Scientist: The target is a NIPSNAP domain-containing protein from Lactobacillaceae: MTIELEGFAVKPDKLTVAHEWLAFLREHTAAVNQTLVPEHLSREQIFSVTIGSRLYLCWYSDAFAPAEQAVTASRDPIDQQHVRYWNECIDESVPSLKFNLENSFVNPNID

The starting design is a 76-residue minibinder: NEELEQLRQLRRYLRFQYDRVIRRFAKFSSADDGDPNAYFASEAEKQRAVDRLERQRDAEMARLDAEIAELERELQ

Predicted structure:
Amino acid sequence: MTIELEGFAVKPDKLTVAHEWLAFLREHTAAVNQTLVPEHLSREQIFSVTIGSRLYLCWYSDAFAPAEQAVTASRDPIDQQHVRYWNECIDESVPSLKFNLENSFVNPNID
Amino acid sequence: NEELEQLRQLRRYLRFQYDRVIRRFAKFSSADDGDPNAYFASEAEKQRAVDRLERQRDAEMARLDAEIAELERELQ
């Protein structure tokens, strides 16, 4: 099992579009959930945080195995719109926030 | 051109996502790490799988670059 948390900076002038993007993903929950299957993710969650004056969108993922297939392009309109949002909102010139998992504790009585 | 811009956006996105997937893949343990639940039988096996993913990334990038170049020629 591998847990990752990585935060990506949003362009300062794209805050409203970033919130539209989050709503878009929630609106298409079933399609988004299906993308986890070939990636072998048991869970994916998106958090937001403001550090200084910059908004970051942070992806939490819990992988139970290495991905079954490499990332593939899709012509599905939902995937294409997701790609447009990423390119519009994410400032790839700003280094991402990479978090190291230091400790993990689990309740032995919950599955 | 809308089609050309969509291809360029897809290329940027896929390169970024391939790099993330490869990094995540590389974090899985091998038996050489002493993990009783290791996914890979050895570090060498893990490195070969990572190398394969990197080659797949490079091939996909080359294919997209060729598609972009062809469309650029058609638009001249």

Where do they meet?

Colleague: The binder's first helix runs from a target helix bearing H82 and W86, across strands carrying E4 and E6, to a target loop around P66, which the binder's own loop also touches. All structures and binding effects here are computed estimates that experiments would have to confirm.

Scientist: What does Q9T+Y13Q do in the binder's first helix?

Colleague: It is predicted to be deleterious. Originally, Q9 makes a backbone hydrogen bond with target N87, while Y13 hydrogen-bonds to target H82 and rests against H82, V83 and W86. The variant has no reliable pose, so its contacts are unknown.

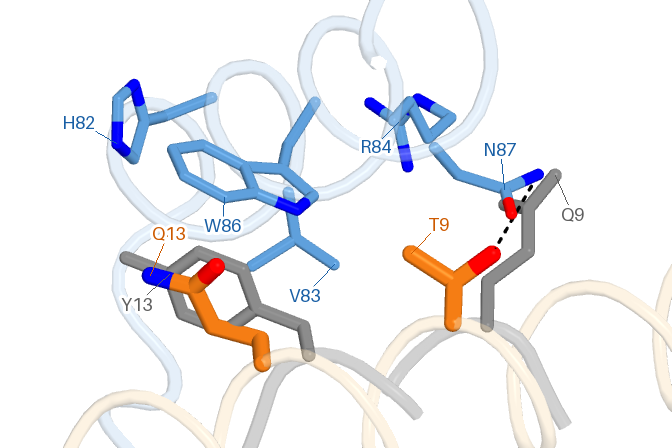
Q9T+Y13Q near target H82, V83, W86 and N87, with old side chains gray, new ones orange and target residues blue. Here and below, any dashes link polar atoms that lie close in one sampled model; some don't hold up in repeat predictions, and the text doesn't count them.

Scientist: And Y13M+R23N?

Colleague: The prediction is strongly deleterious. The binder gives up both the tyrosine ring and the charge that pairs R23 with target E6. Either loss could matter, and the new side chains cannot be placed with confidence.

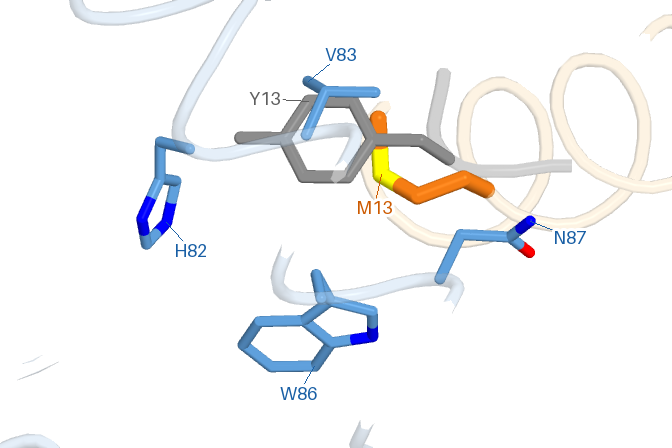
Y13M beside target H82, V83, W86 and N87.

Scientist: What about Y13S alone?

Colleague: That is also predicted to be strongly deleterious, with an uncertain pose. Serine keeps a hydroxyl but is probably too short to reach target H82 or cover V83 and W86.

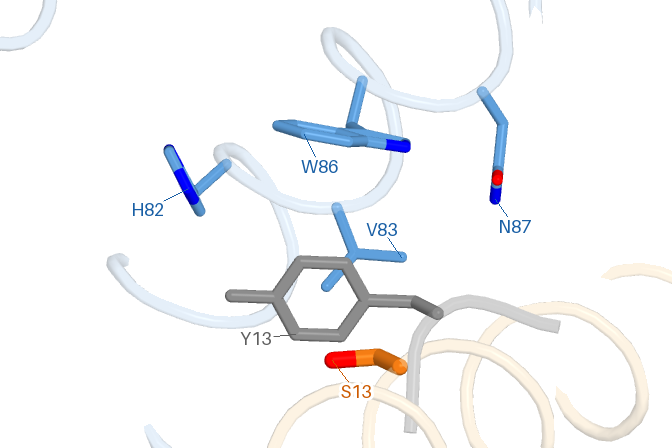
Y13S beside target H82, V83, W86 and N87.

Scientist: How does Q17I+F28L fare?

Colleague: A large deleterious effect is predicted. In the start, Q17 touches target V71, and F28, in the binder's loop, nestles among target M1, T2 and A63 through P66. Leucine may fill that space poorly, but no dependable pose emerges and the changes cannot be separated.

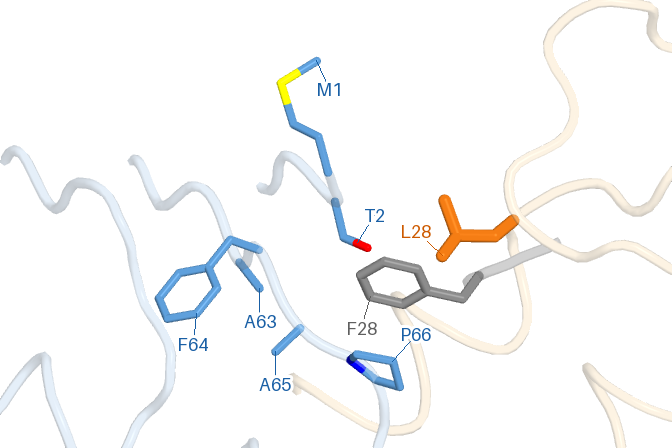
F28L among target M1, T2 and A63 through P66.

Scientist: And Y13E+F28L?

Colleague: This pair is predicted to be strongly deleterious too. Both aromatic contacts are replaced, and glutamate would bring a charge near the nonpolar target V83 and W86, although the pose is unresolved. The start remains the running best.

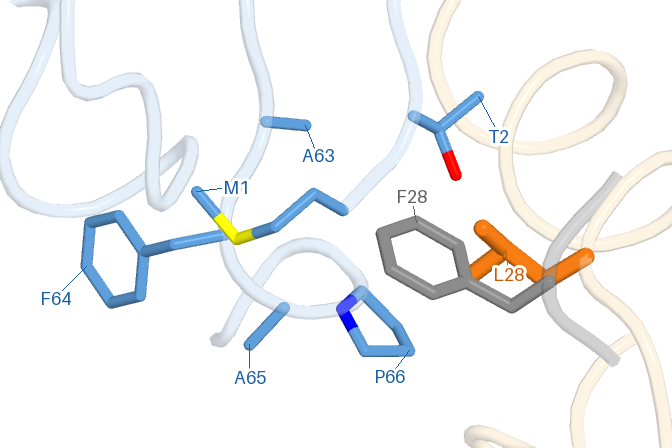
F28L, with the variant laid onto the earlier design's pose, near target M1, T2 and A63 through P66.

Scientist: What happens with Q6Y, early in the first helix?

Colleague: It is predicted to be beneficial. Glutamine only grazes target R84, whereas tyrosine lies against target Q80 and V83. The broad ring probably extends the interface along the target helix. This becomes the running best.

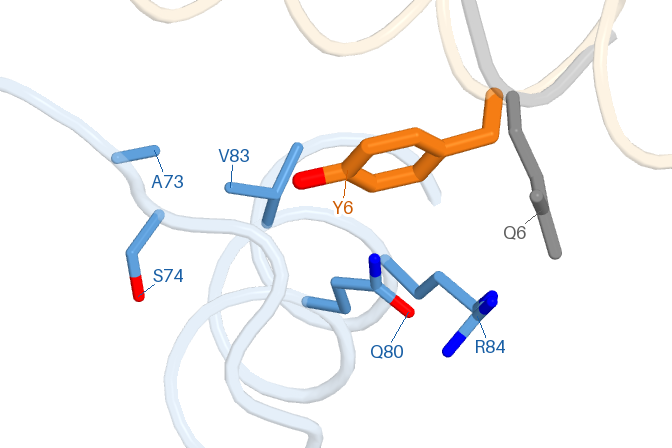
Q6Y near target Q80, V83 and R84.

Scientist: From there, what does Y6F+V50I do?

Colleague: The predicted effect is neutral, so neither change is kept. F6 still meets target Q80 and V83 and adds R84, suggesting that the hydroxyl is dispensable. Position 50, in the binder's second helix, makes no lasting target contact either way. Binder V21 loses touch with target A70.

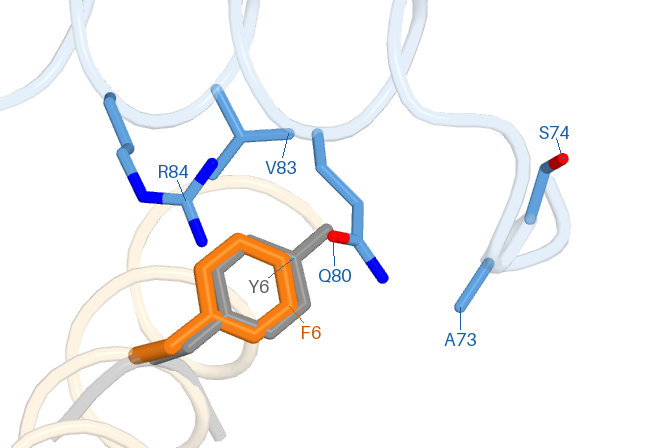
Y6F near target Q80, V83 and R84.

Scientist: And Y6L+Y39V?

Colleague: That variant is predicted to be deleterious. L6 touches target R84 instead of Q80 and V83. In the binder's loop, V39 keeps target P66 but loses A65. Both smaller side chains cover less, though their shares of the cost are unclear.

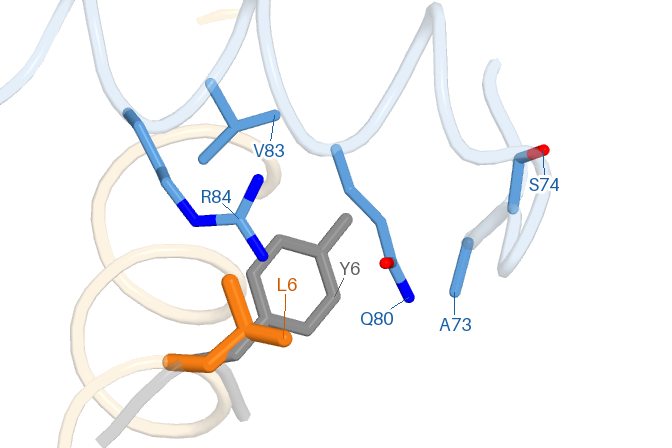
Y6L near target Q80, V83 and R84.

Scientist: What about Y6Q+L14F?

Colleague: The prediction is deleterious. F14 adds target A73 to leucine's contacts with V71 and T72, but Q6 merely brushes target Q80 and R84, and binder V21 leaves target A70. Undoing the favorable change at position 6 plausibly explains the result.

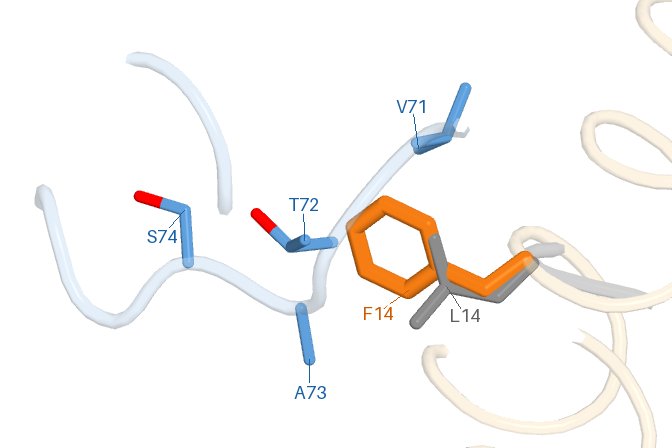
L14F beside target V71, T72 and A73.

Scientist: How about Q9M+Y39A?

Colleague: Together they are predicted to be beneficial, and both enter the running best. M9 keeps the contact and backbone hydrogen bond with target N87, and its flexible, nonpolar side chain also reaches target R84. A39 retains target P66 but gives up A65. Elsewhere, binder V21 shifts from target A70 to V71, F25 gains target A67, and R24 loses target L41. Neither change can be credited alone.

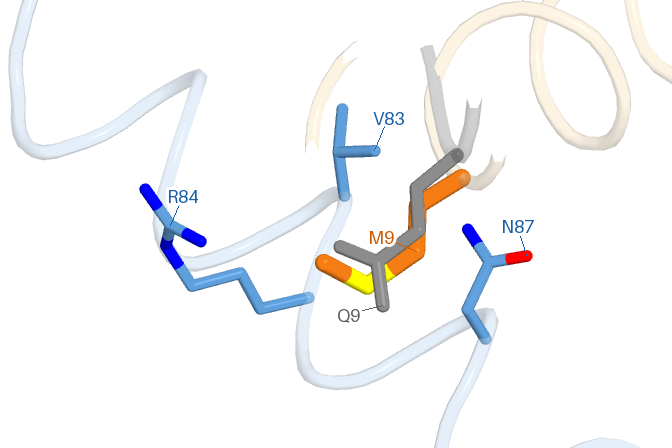
Q9M near target V83, R84 and N87.

Scientist: What does Q17M+R20Y do in the first helix?

Colleague: It is predicted to be deleterious. M17 touches target V71 just as glutamine does. Y20 rests on target E6 but lacks arginine's salt bridge to it and its contact with target F8. Binder R24 also trades its bridge to target E4 for a hydrogen bond to S61, and K27 loses target T2. Poorer charge pairing with the acidic strand is a likely cause.

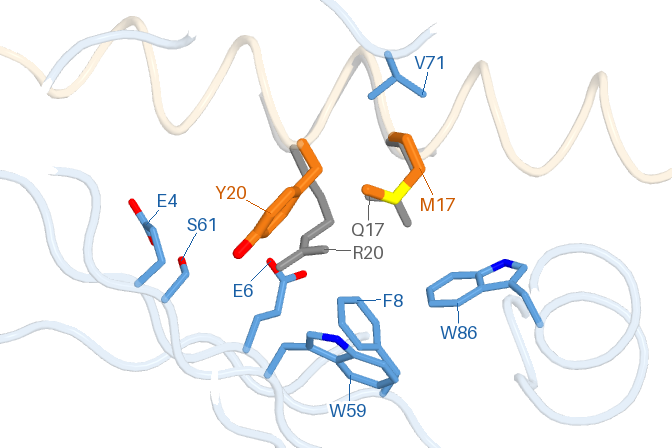
Q17M+R20Y near target E4, E6, F8, S61 and V71.

Scientist: And Y13I+A39W?

Colleague: A deleterious effect is predicted. I13 touches target V83, W86 and N87 but no longer H82, and M9 loses its backbone hydrogen bond with target N87. W39 regains target A65, binder M9 and L10 reach target V83, and R24 pairs with target E39, yet these additions apparently do not compensate.

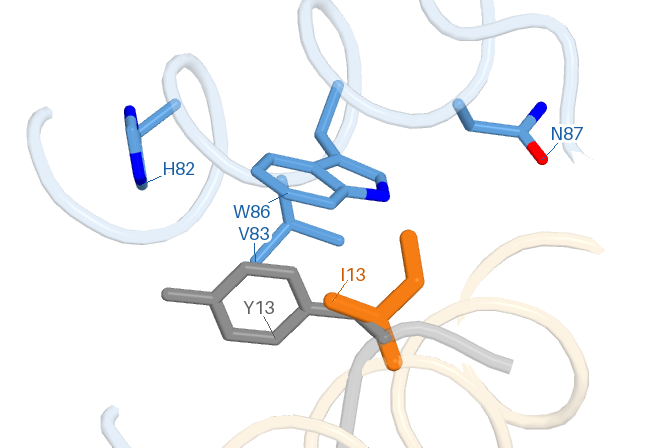
Y13I beside target H82, V83, W86 and N87.

Scientist: What about Q56L, in the second helix?

Colleague: It is predicted to be neutral. Glutamine and leucine both only skim target A70, and the running best is unchanged.

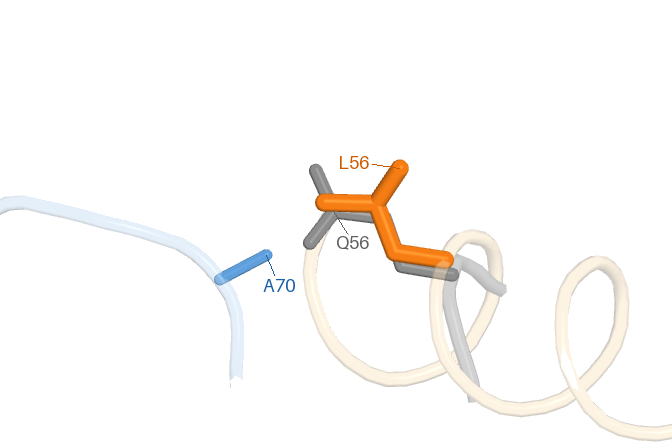
Q56L near target A70.

Scientist: And F25V+Q56L?

Colleague: This combination is predicted to be beneficial, and both changes carry forward. V25, in the first helix, keeps phenylalanine's contacts with target P66 and A67, while L56 now settles against target A70. Binder R24 gains a salt bridge to target E39 and contact with L41, and binder R52 hydrogen-bonds to the backbone of target E68. Since Q56L alone is neutral, F25V seems to matter, by itself or together with L56. The smaller side chain may let the binder sit closer.

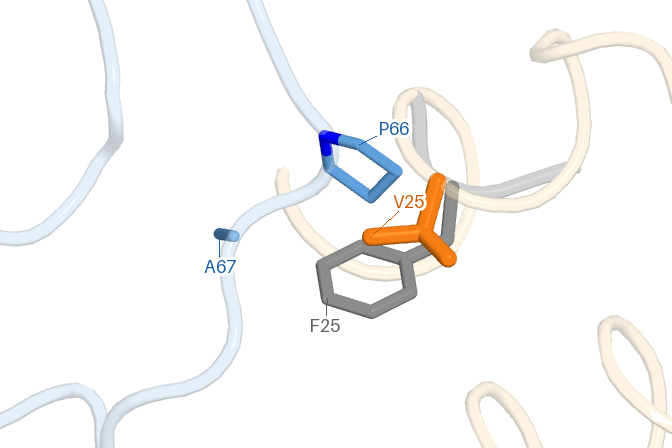
F25V beside target P66 and A67.

Scientist: How does K27R fare?

Colleague: The prediction is neutral, so lysine stays. Both residues form a salt bridge from the first helix to target E4, with arginine leaning on E4 rather than target T2. The shared positive charge probably makes them interchangeable.

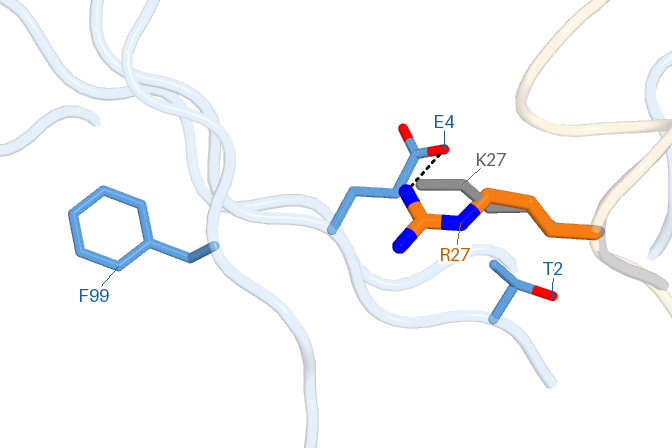
K27R near target T2, E4 and F99.

Scientist: What happens with F16T, midway along that helix?

Colleague: It is predicted to be beneficial and joins the running best. Threonine preserves the contacts with target F8 and W86 and adds a hydrogen bond to target E92, which phenylalanine's ring cannot make. Its methyl and hydroxyl seem suited to this partly aromatic, partly polar spot. Binder L10 also gains target V83, while R23 pairs with target E4 and touches K98.

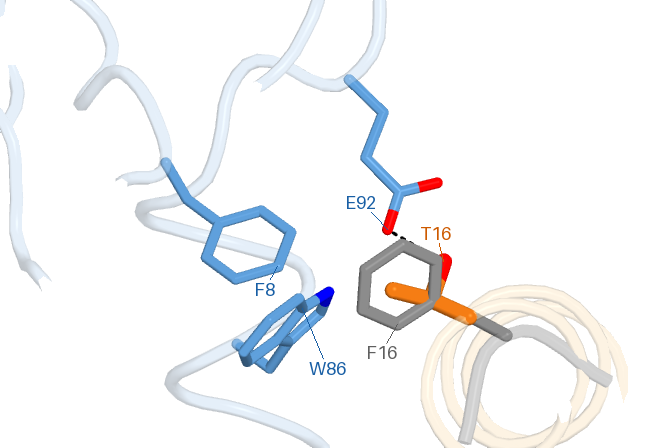
F16T beside target F8, W86 and E92.

Scientist: And Y18F+F28I?

Colleague: That is predicted to be strongly deleterious. F18 still lies on target A70 and V71 but loses tyrosine's hydrogen bond to the V71 backbone. I28 keeps only target T2 and P66 from the pocket that phenylalanine fills. Binder V25 leaves target P66 and A67, and R24 loses its bridge to target E39. New contacts from L14 to target A73 and R24 to target T2 appear insufficient, and either change could be responsible.

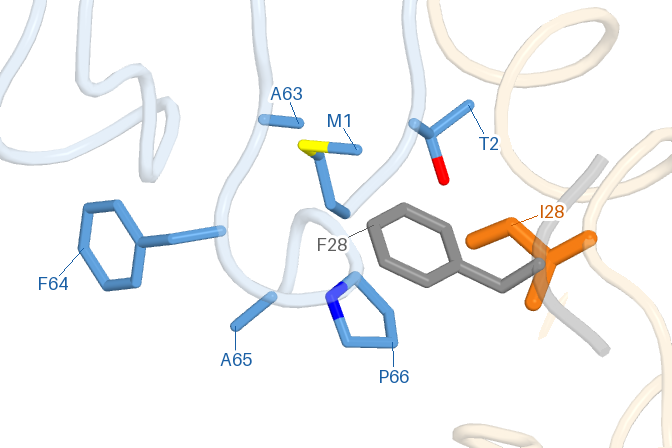
F28I among target M1, T2 and A63 through P66.

Scientist: Which design is best overall?

Colleague: The one carrying Q6Y+Q9M+F16T+F25V+Y39A+Q56L, which is predicted to bind far better than the start: NEELEYLRMLRRYLRTQYDRVIRRVAKFSSADDGDPNAAFASEAEKQRAVDRLERLRDAEMARLDAEIAELERELQ

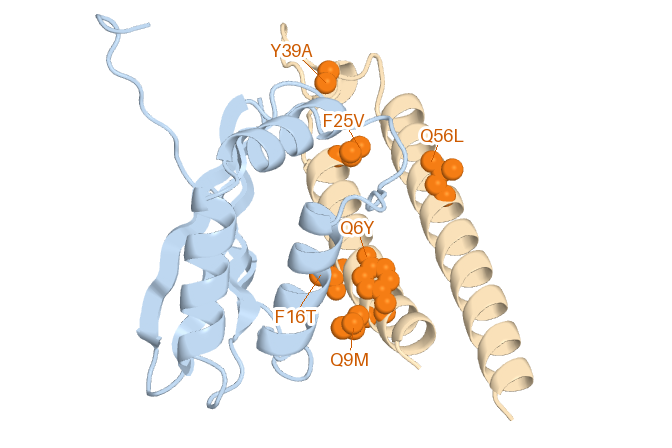
The whole final complex, with the target pale blue, the binder pale orange and side chains that differ from the start as orange spheres.

Scientist: So what does this target want from a binder?

Colleague: Along the target helix, the predictions favor an aromatic ring at binder position 6, against target Q80 and V83, and tyrosine at 13, against target H82, V83 and W86. At 16 they prefer threonine, which can hydrogen-bond to target E92, over phenylalanine. Positive side chains at 20, 23 and 24 complement target E4, E6 and E39, while 27 accepts lysine or arginine.

Along the target loop, they favor keeping binder Y18 and F28, with a compact valine at 25 alongside leucine at 56. Methionine at 9 and alanine at 39 are supported as a pair.

They argue against replacing Y13, losing the ring at 6 or 28, removing the hydroxyl at 18, or neutralizing 20 or 23, although the evidence at 18, 20, 23 and 28 comes only from combined changes.